Engineer: The target is a molybdopterin-binding protein from Burkholderiaceae.

Target sequence: MTNAALELAGHATDDALAVSGQVCRPLSLSLDDLRAFESIVAAPFDLRCFKTKRFVRGVGGYRGARLTDVIGAAGLLNESPTDFKRTVFMAVAHDGYAVTFSWHELFNTPVGERVLIAYECDGQPLGAEEGAPILFSGSDRHSAPRHVKRLARIVARVLVP

Starting minibinder: MRNDRSPETREEFERIIREALREAKRAGLSNAERQRAAHEVLEREGFRISKLFNELMQIFLFQ

In silico complex, binder last:
């Protein structure tokens, strides 16, 4: 069985969410692993195109793990005591769509309280065909840019000036 | 739930971390290696590892 054959067989082989980069312990998290974190429920919201502001669709109440809890489980790896100040996290979908969060945004503002990696919506489990895992940033003024379906990786990087 | 041992107090978590960091320092490990070693001790003991871990590294490793 080749890797190409597994990809053609599809979604039954769901890729685990990888947490990597400058972390103490890289993680590989299934949807079941995400359920082991504290479960947070988000309010429903309207999804609008960032550029045009056109309504796309209503999104129900997501349930998921906080991104900060997932990062915390991997543990940040700092070579110096100031590295965290220059750390960003790239959230990357399977198709390469990517967004960023800074350490300050996640851990030093209220924004991080509402950044979720969702595995359920309105009480219904989400599989790969429904786009899980879905990253959602609940405090964004415009939610669509950081609404990331089929999240594949969280990569911690210390930026070098 | 598949994990996750929590310490009974913050002080218990701090003690475990400080002991792990002290042993790593005496073993001559680098700061990066010490952080990984402390993380490994907690994981091996079954603790849920949270953002408190990074706070404690700032307090006890980089002081």
């Amino acid at each position: 069985m080749t890797n190409a054959a597994l990809e053609l067989a599809g979604h039954a082989t769901d890729d685990a969410l990888a947490v990597s980069g400058q972390v103490c312990r890289p993680l590989s998290l299934s949807l079941d692993d995400l359920r082991a974190f504290e479960s947070i429920v988000a309010a429903p919201f309207d999804l609008r195109c960032f550029k045009t502001k056109r309504f796309v669709r209503g999104v129900g109440g997501y349930r998921g793990a906080r991104l900060t809890d997932v990062i915390g489980a991997a543990g940040l790896l700092n070579e110096s005591p100031t590295d965290f100040k220059r750390t960003v996290f790239m959230a990357v979908a399977h198709d390469g769509y990517a967004v960023t969060f800074s350490w300050h945004e996640l851990f030093n503002t209220p924004v991080g309280e509402r950044v979720l990696i969702a595995y359920e919506c309105d009480g219904q489990p989400l599989g790969a065909e429904e786009g899980a895992p879905i990253l959602f940033s609940g405090s964004d003024r415009h939610s669509a840019p950081r609404h990331v379906k089929r999240l594949a990786r969280i990569v911690a990087r210390v930026l070098v000036p | 739930m598949r994990n996750d041992r929590s310490p009974e107090t913050r002080e218990e978590f701090e003690r475990i971390i400080r002991e792990a960091l002290r042993e790593a320092k005496r073993a001559g490990l680098s700061n990066a290696e010490r952080q990984r070693a402390a993380h490994e001790v907690l994981e091996r003991e079954g603790f849920r590892i949270s953002k408190l871990f990074n706070e404690l590294m700032q307090i006890f490793l980089f002081q």

Analyst: All structures and binding outcomes here are predictions from modelling, not measurements.

Engineer: With Q35L, would the binder hold the target more firmly?

Analyst: No, it is predicted to hold far less firmly. Q35, in binder helix 2, lies against target L77 and N78 and hydrogen-bonds to the N78 backbone. Leucine cannot make that bond, which may explain why the variant has no reliable pose. The starting design stays as our template, the best so far.

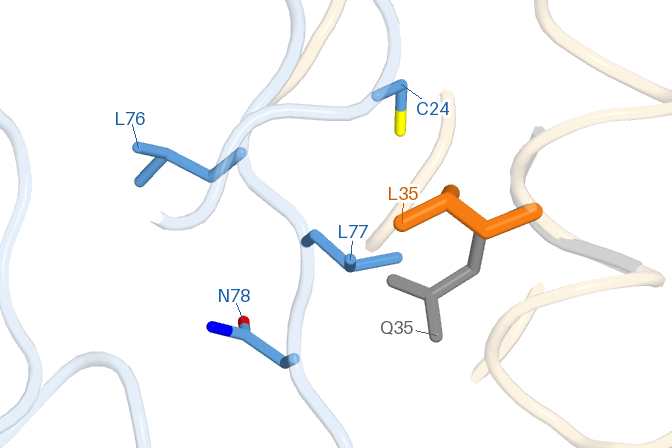
Q35L laid onto the starting pose near target L77 and N78, with the old side chain gray, the new one orange and target residues blue. Here and below, any dashes link polar atoms that lie close in one sampled model; the text goes by what most predictions agree on, which may be fewer bonds.

Engineer: Does the F62Y variant bind more tightly than the template?

Analyst: Less tightly, the prediction says. F62, in binder helix 3, rests on the target loop from N78 to P81. Tyrosine adds a hydrogen bond to the N78 backbone but loses E79. Elsewhere, binder A32 gains contact with target L77, and binder R2 leaves target A36. The new bond apparently does not make up for the altered packing.

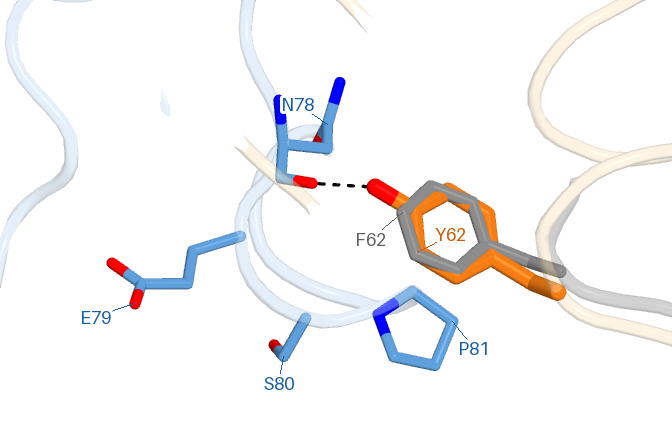
F62Y beside target N78, E79, S80 and P81.

Engineer: What would you expect A32L to do to binding?

Analyst: Probably strengthen it. A32, in binder helix 2, only grazes target L77. Leucine reaches far enough to pack against L77 and E79, likely burying more nonpolar surface. A32L joins the template.

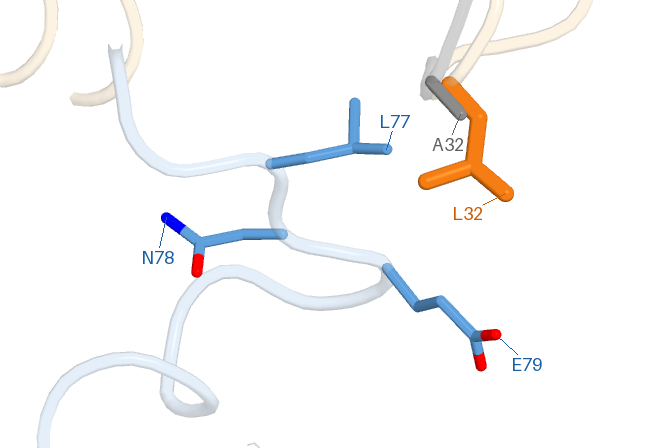
A32L beside target L77, N78 and E79.

Engineer: What is the expected affinity change for R48L?

Analyst: A decrease. In the template, R48 reaches from a binder loop to hydrogen-bond with the backbone of target A36. Leucine has no donor in its side chain and finds no lasting contact. Binder Q35 gains packing on target N78, but that seems too little to compensate.

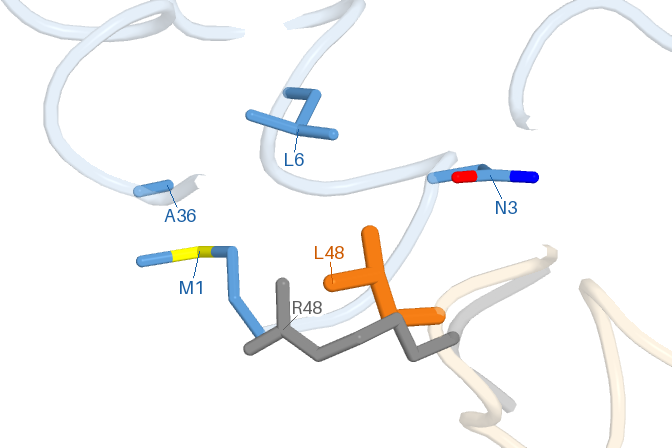
R48L near target N3, L6 and A36.

Engineer: Does H39N help or harm binding?

Analyst: It harms predicted binding severely. H39, in binder helix 2, packs against target C24, R25 and A74 and hydrogen-bonds to the backbone of A73 and A74. Asparagine stays against C24 and R25 but bonds to R25 instead. Nearby, binder F47 and I49 gain contacts, while binder R36 loses target C24 and binder R48 loses its backbone bond. Histidine's size and bonding geometry appear to matter here.

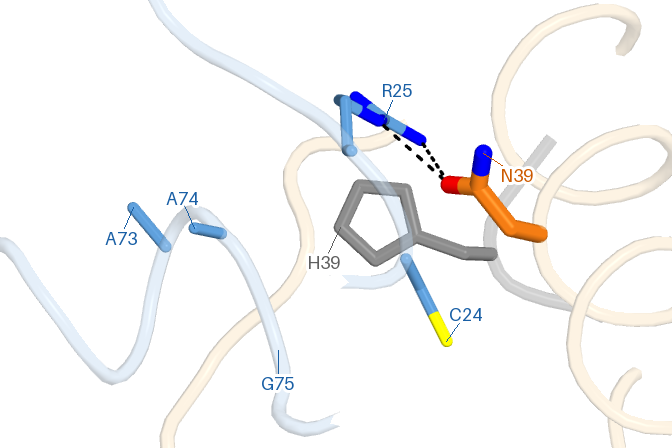
H39N among target C24, R25, A73 and A74.

Engineer: Would F62P give the binder a firmer hold?

Analyst: No, a much weaker one is predicted, with no dependable pose. Proline removes the aromatic ring that covers target N78 through P81, and it may also distort the end of binder helix 3. Taken with the tyrosine result, this suggests the loop suits a plain phenyl ring.

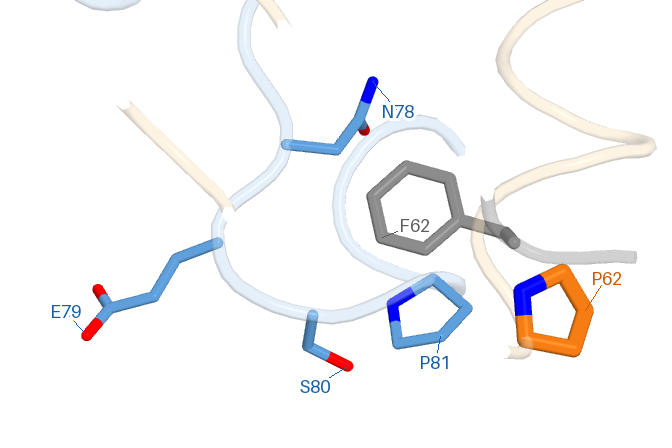
F62P near the target loop from N78 to P81.

Engineer: Does the E43D variant bind more tightly than the template?

Analyst: About as tightly, by prediction. E43, in binder helix 2, packs against target R25 and forms a salt bridge with it. Aspartate is shorter but preserves both the packing and the bridge, so either acid seems to serve. The template keeps E43.

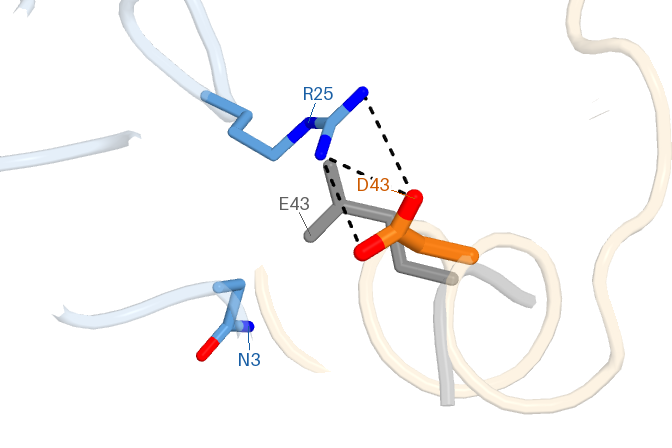
E43D near target R25 and N3.

Engineer: What should Q58I do to binding strength?

Analyst: Probably weaken it. Q58, in binder helix 3, packs against target P81 and F84 and hydrogen-bonds to the P81 backbone. Isoleucine retains only F84, although binder Q35 gains packing on target N78. The shorter, branched side chain seems to lack the reach and the polar tip needed to engage P81.

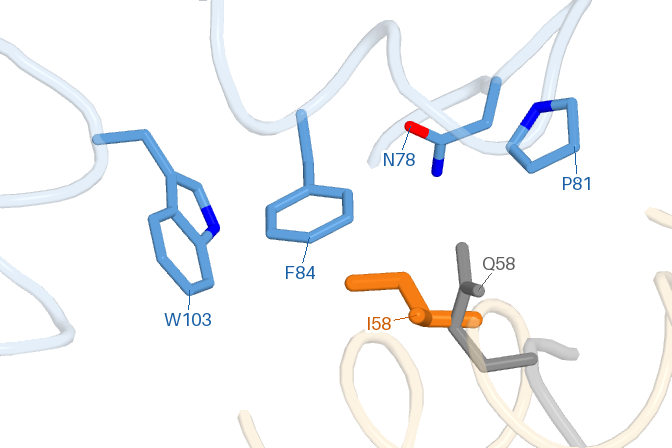
Q58I near target P81 and F84.

Engineer: What affinity change is expected for K51Y?

Analyst: An increase. In the current template, K51 of binder helix 3 just brushes target G72. Tyrosine packs against G72, L76, W103 and F107 and hydrogen-bonds to W103. A broad ring with a polar tip plausibly fits this largely hydrophobic patch better than a flexible, charged chain. K51Y is carried forward with A32L.

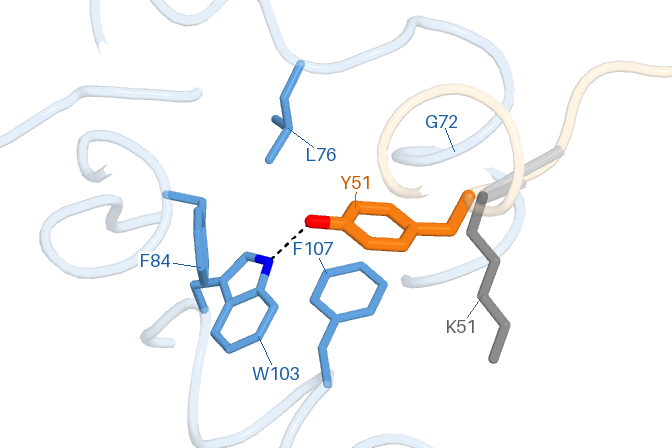
K51Y among target G72, L76, W103 and F107.

Engineer: Is V41A a help or a harm?

Analyst: A help to predicted binding, though the contacts do not explain it. Neither valine nor alanine at this helix 2 position touches the target consistently, and binder I49 even loses its packing on target A73. Alanine favors helices, so an effect within the binder is conceivable. V41A enters the template.

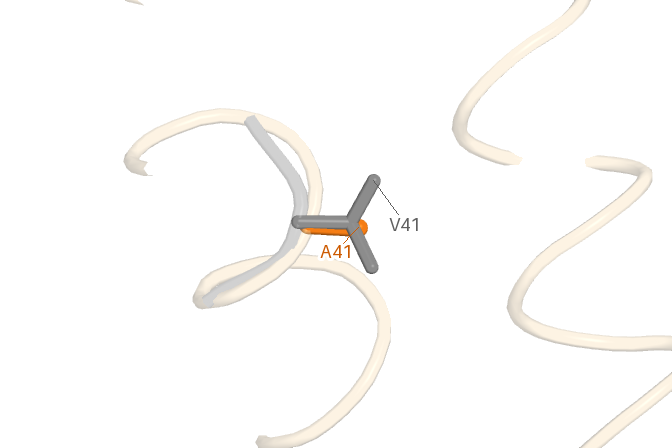
V41A, with no target residue close enough to be drawn.

Engineer: Would the binder grip more firmly with N54Q?

Analyst: No, the modelled grip is far weaker. N54, in binder helix 3, sits against target G75 and L76 and hydrogen-bonds to the L76 backbone. Glutamine still touches L76 but loses G75 and the bond, and binder Y51 also loses L76. The amide is the same, so the extra methylene probably puts it out of register.

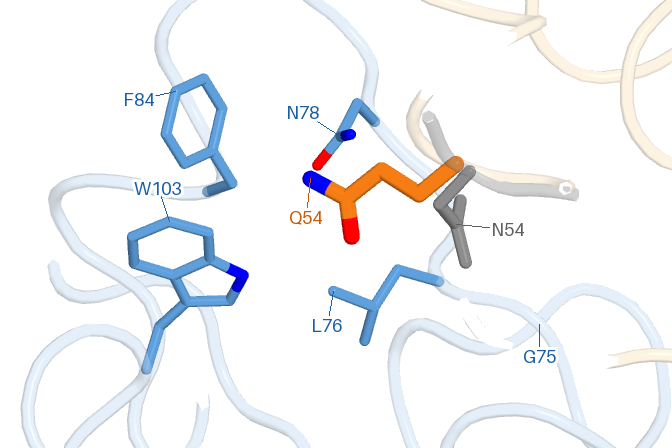
N54Q near target G75, L76 and N78.

Engineer: Does the Y51R variant bind more tightly than the template?

Analyst: No, it is predicted to bind less tightly. Arginine touches only target F107, giving up G72, L76 and W103, including the hydrogen bond. Lysine also trails tyrosine here, which supports the idea that this patch prefers an aromatic ring to a long, positive side chain.

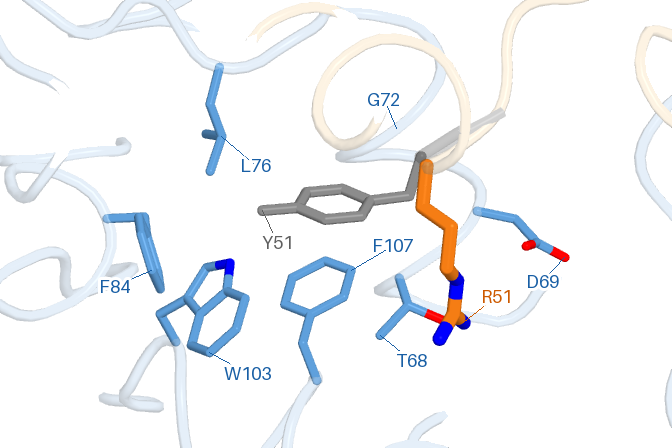
Y51R near target G72, L76, W103 and F107.

Engineer: What do you expect from S50Q?

Analyst: Probably much weaker binding. S50, in the binder loop before helix 3, barely meets target G72, and glutamine only skims G72 and F107. But the pose shifts, and binder Y51 loses target L76 and W103, hydrogen bond included. Binder Q35 and R36 gain contacts with target N78 and C24, respectively, apparently too little in return. A small residue here may help keep Y51 seated.

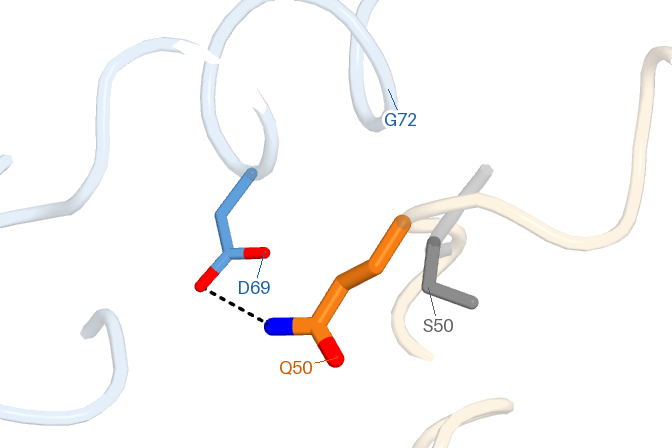
S50Q near target D69 and G72.

Engineer: What is the expected affinity change with R36I?

Analyst: A large decrease. R36, in binder helix 2, packs against target C24 and L77. Isoleucine hardly reaches C24 and loses L77, and the pose moves. Arginine makes no salt bridge in the template, so its contribution is likely its length, which lets it span those residues.

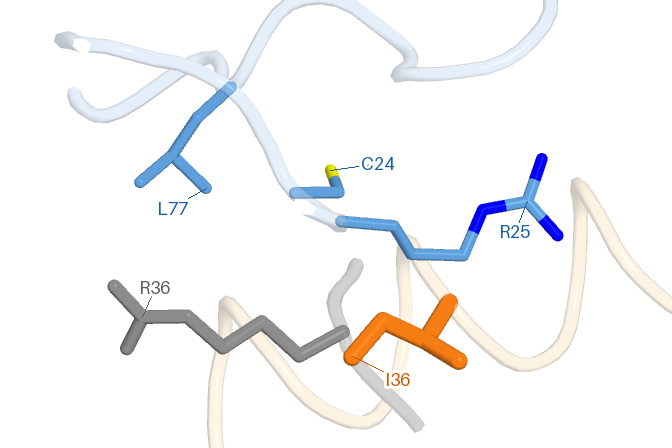
R36I near target C24, R25 and L77.

Engineer: Does R44A help or harm?

Analyst: Neither, really, as far as the prediction goes. Position 44 in binder helix 2 has no persistent target contact as arginine or alanine, which fits the lack of effect. The template keeps R44.

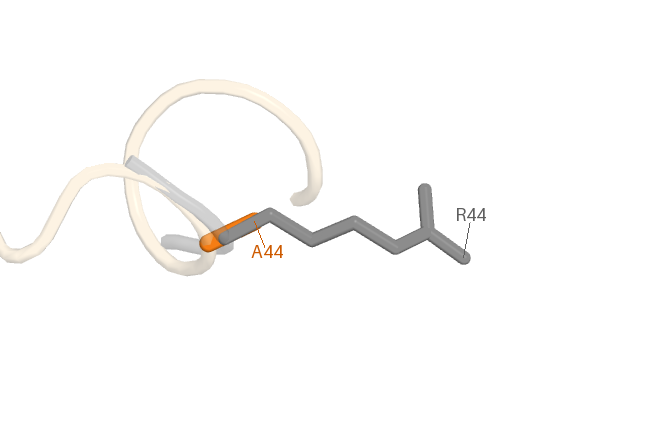
R44A, with no target residue near enough to be shown.

Engineer: Would E43L make the binder hold on more firmly?

Analyst: No, far less firmly in the model. Leucine still packs against target R25 but cannot form the salt bridge. Binder E40 pairs with R25 instead, and binder R2 and R36 gain contacts, while binder F62 loses target E79. Since aspartate is tolerated and leucine is not, the negative charge at position 43 seems to be what counts.

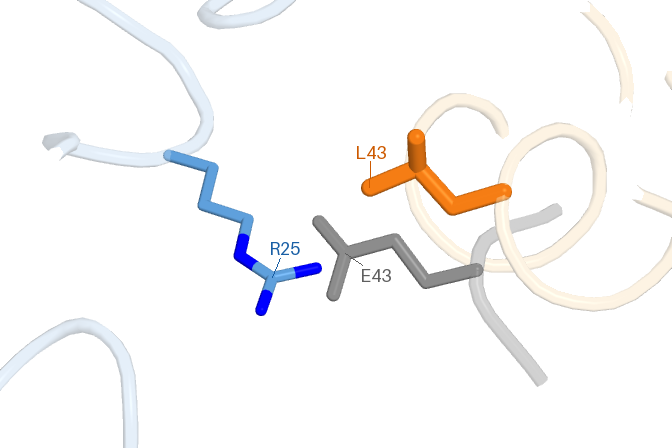
E43L beside target R25.

Engineer: Which design is best overall?

Analyst: The template carrying A32L, V41A and K51Y. It is predicted to bind far better than the starting design, with a confidently modelled interface.

Final sequence: MRNDRSPETREEFERIIREALREAKRAGLSNLERQRAAHEALEREGFRISYLFNELMQIFLFQ

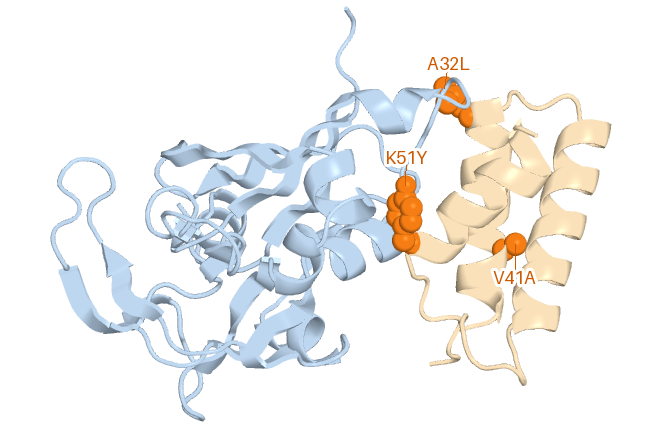
The whole final complex, with the target pale blue, the binder pale orange and the side chains that differ from the start as orange spheres.

Engineer: So what does this target want from a binder?

Analyst: The predictions favor polar side chains placed precisely against the target's backbone: binder Q35 at N78, H39 at A73 and A74, N54 at L76, and Q58 at P81. They also favor an acid at binder position 43, glutamate or aspartate, facing target R25.

Around those bonds, they favor close packing: binder L32 on target L77 and E79, the long R36 across C24 and L77, Y51 in the patch around W103 and F107, and F62 on the N78 to P81 loop. Binder F53 also packs on target C24 and G75, but no variant tests it. Alanine is preferred to valine at binder position 41, for reasons that remain unclear.

They argue against hydrophobic replacements for binder Q35, R36, E43, R48 or Q58, and against a long, positive side chain at 51. Glutamine at 50 and tyrosine or proline at 62 are also disfavored. Even staying polar is no guarantee, as H39N and N54Q show: the side chain seems to need the right length and shape to meet the target's backbone.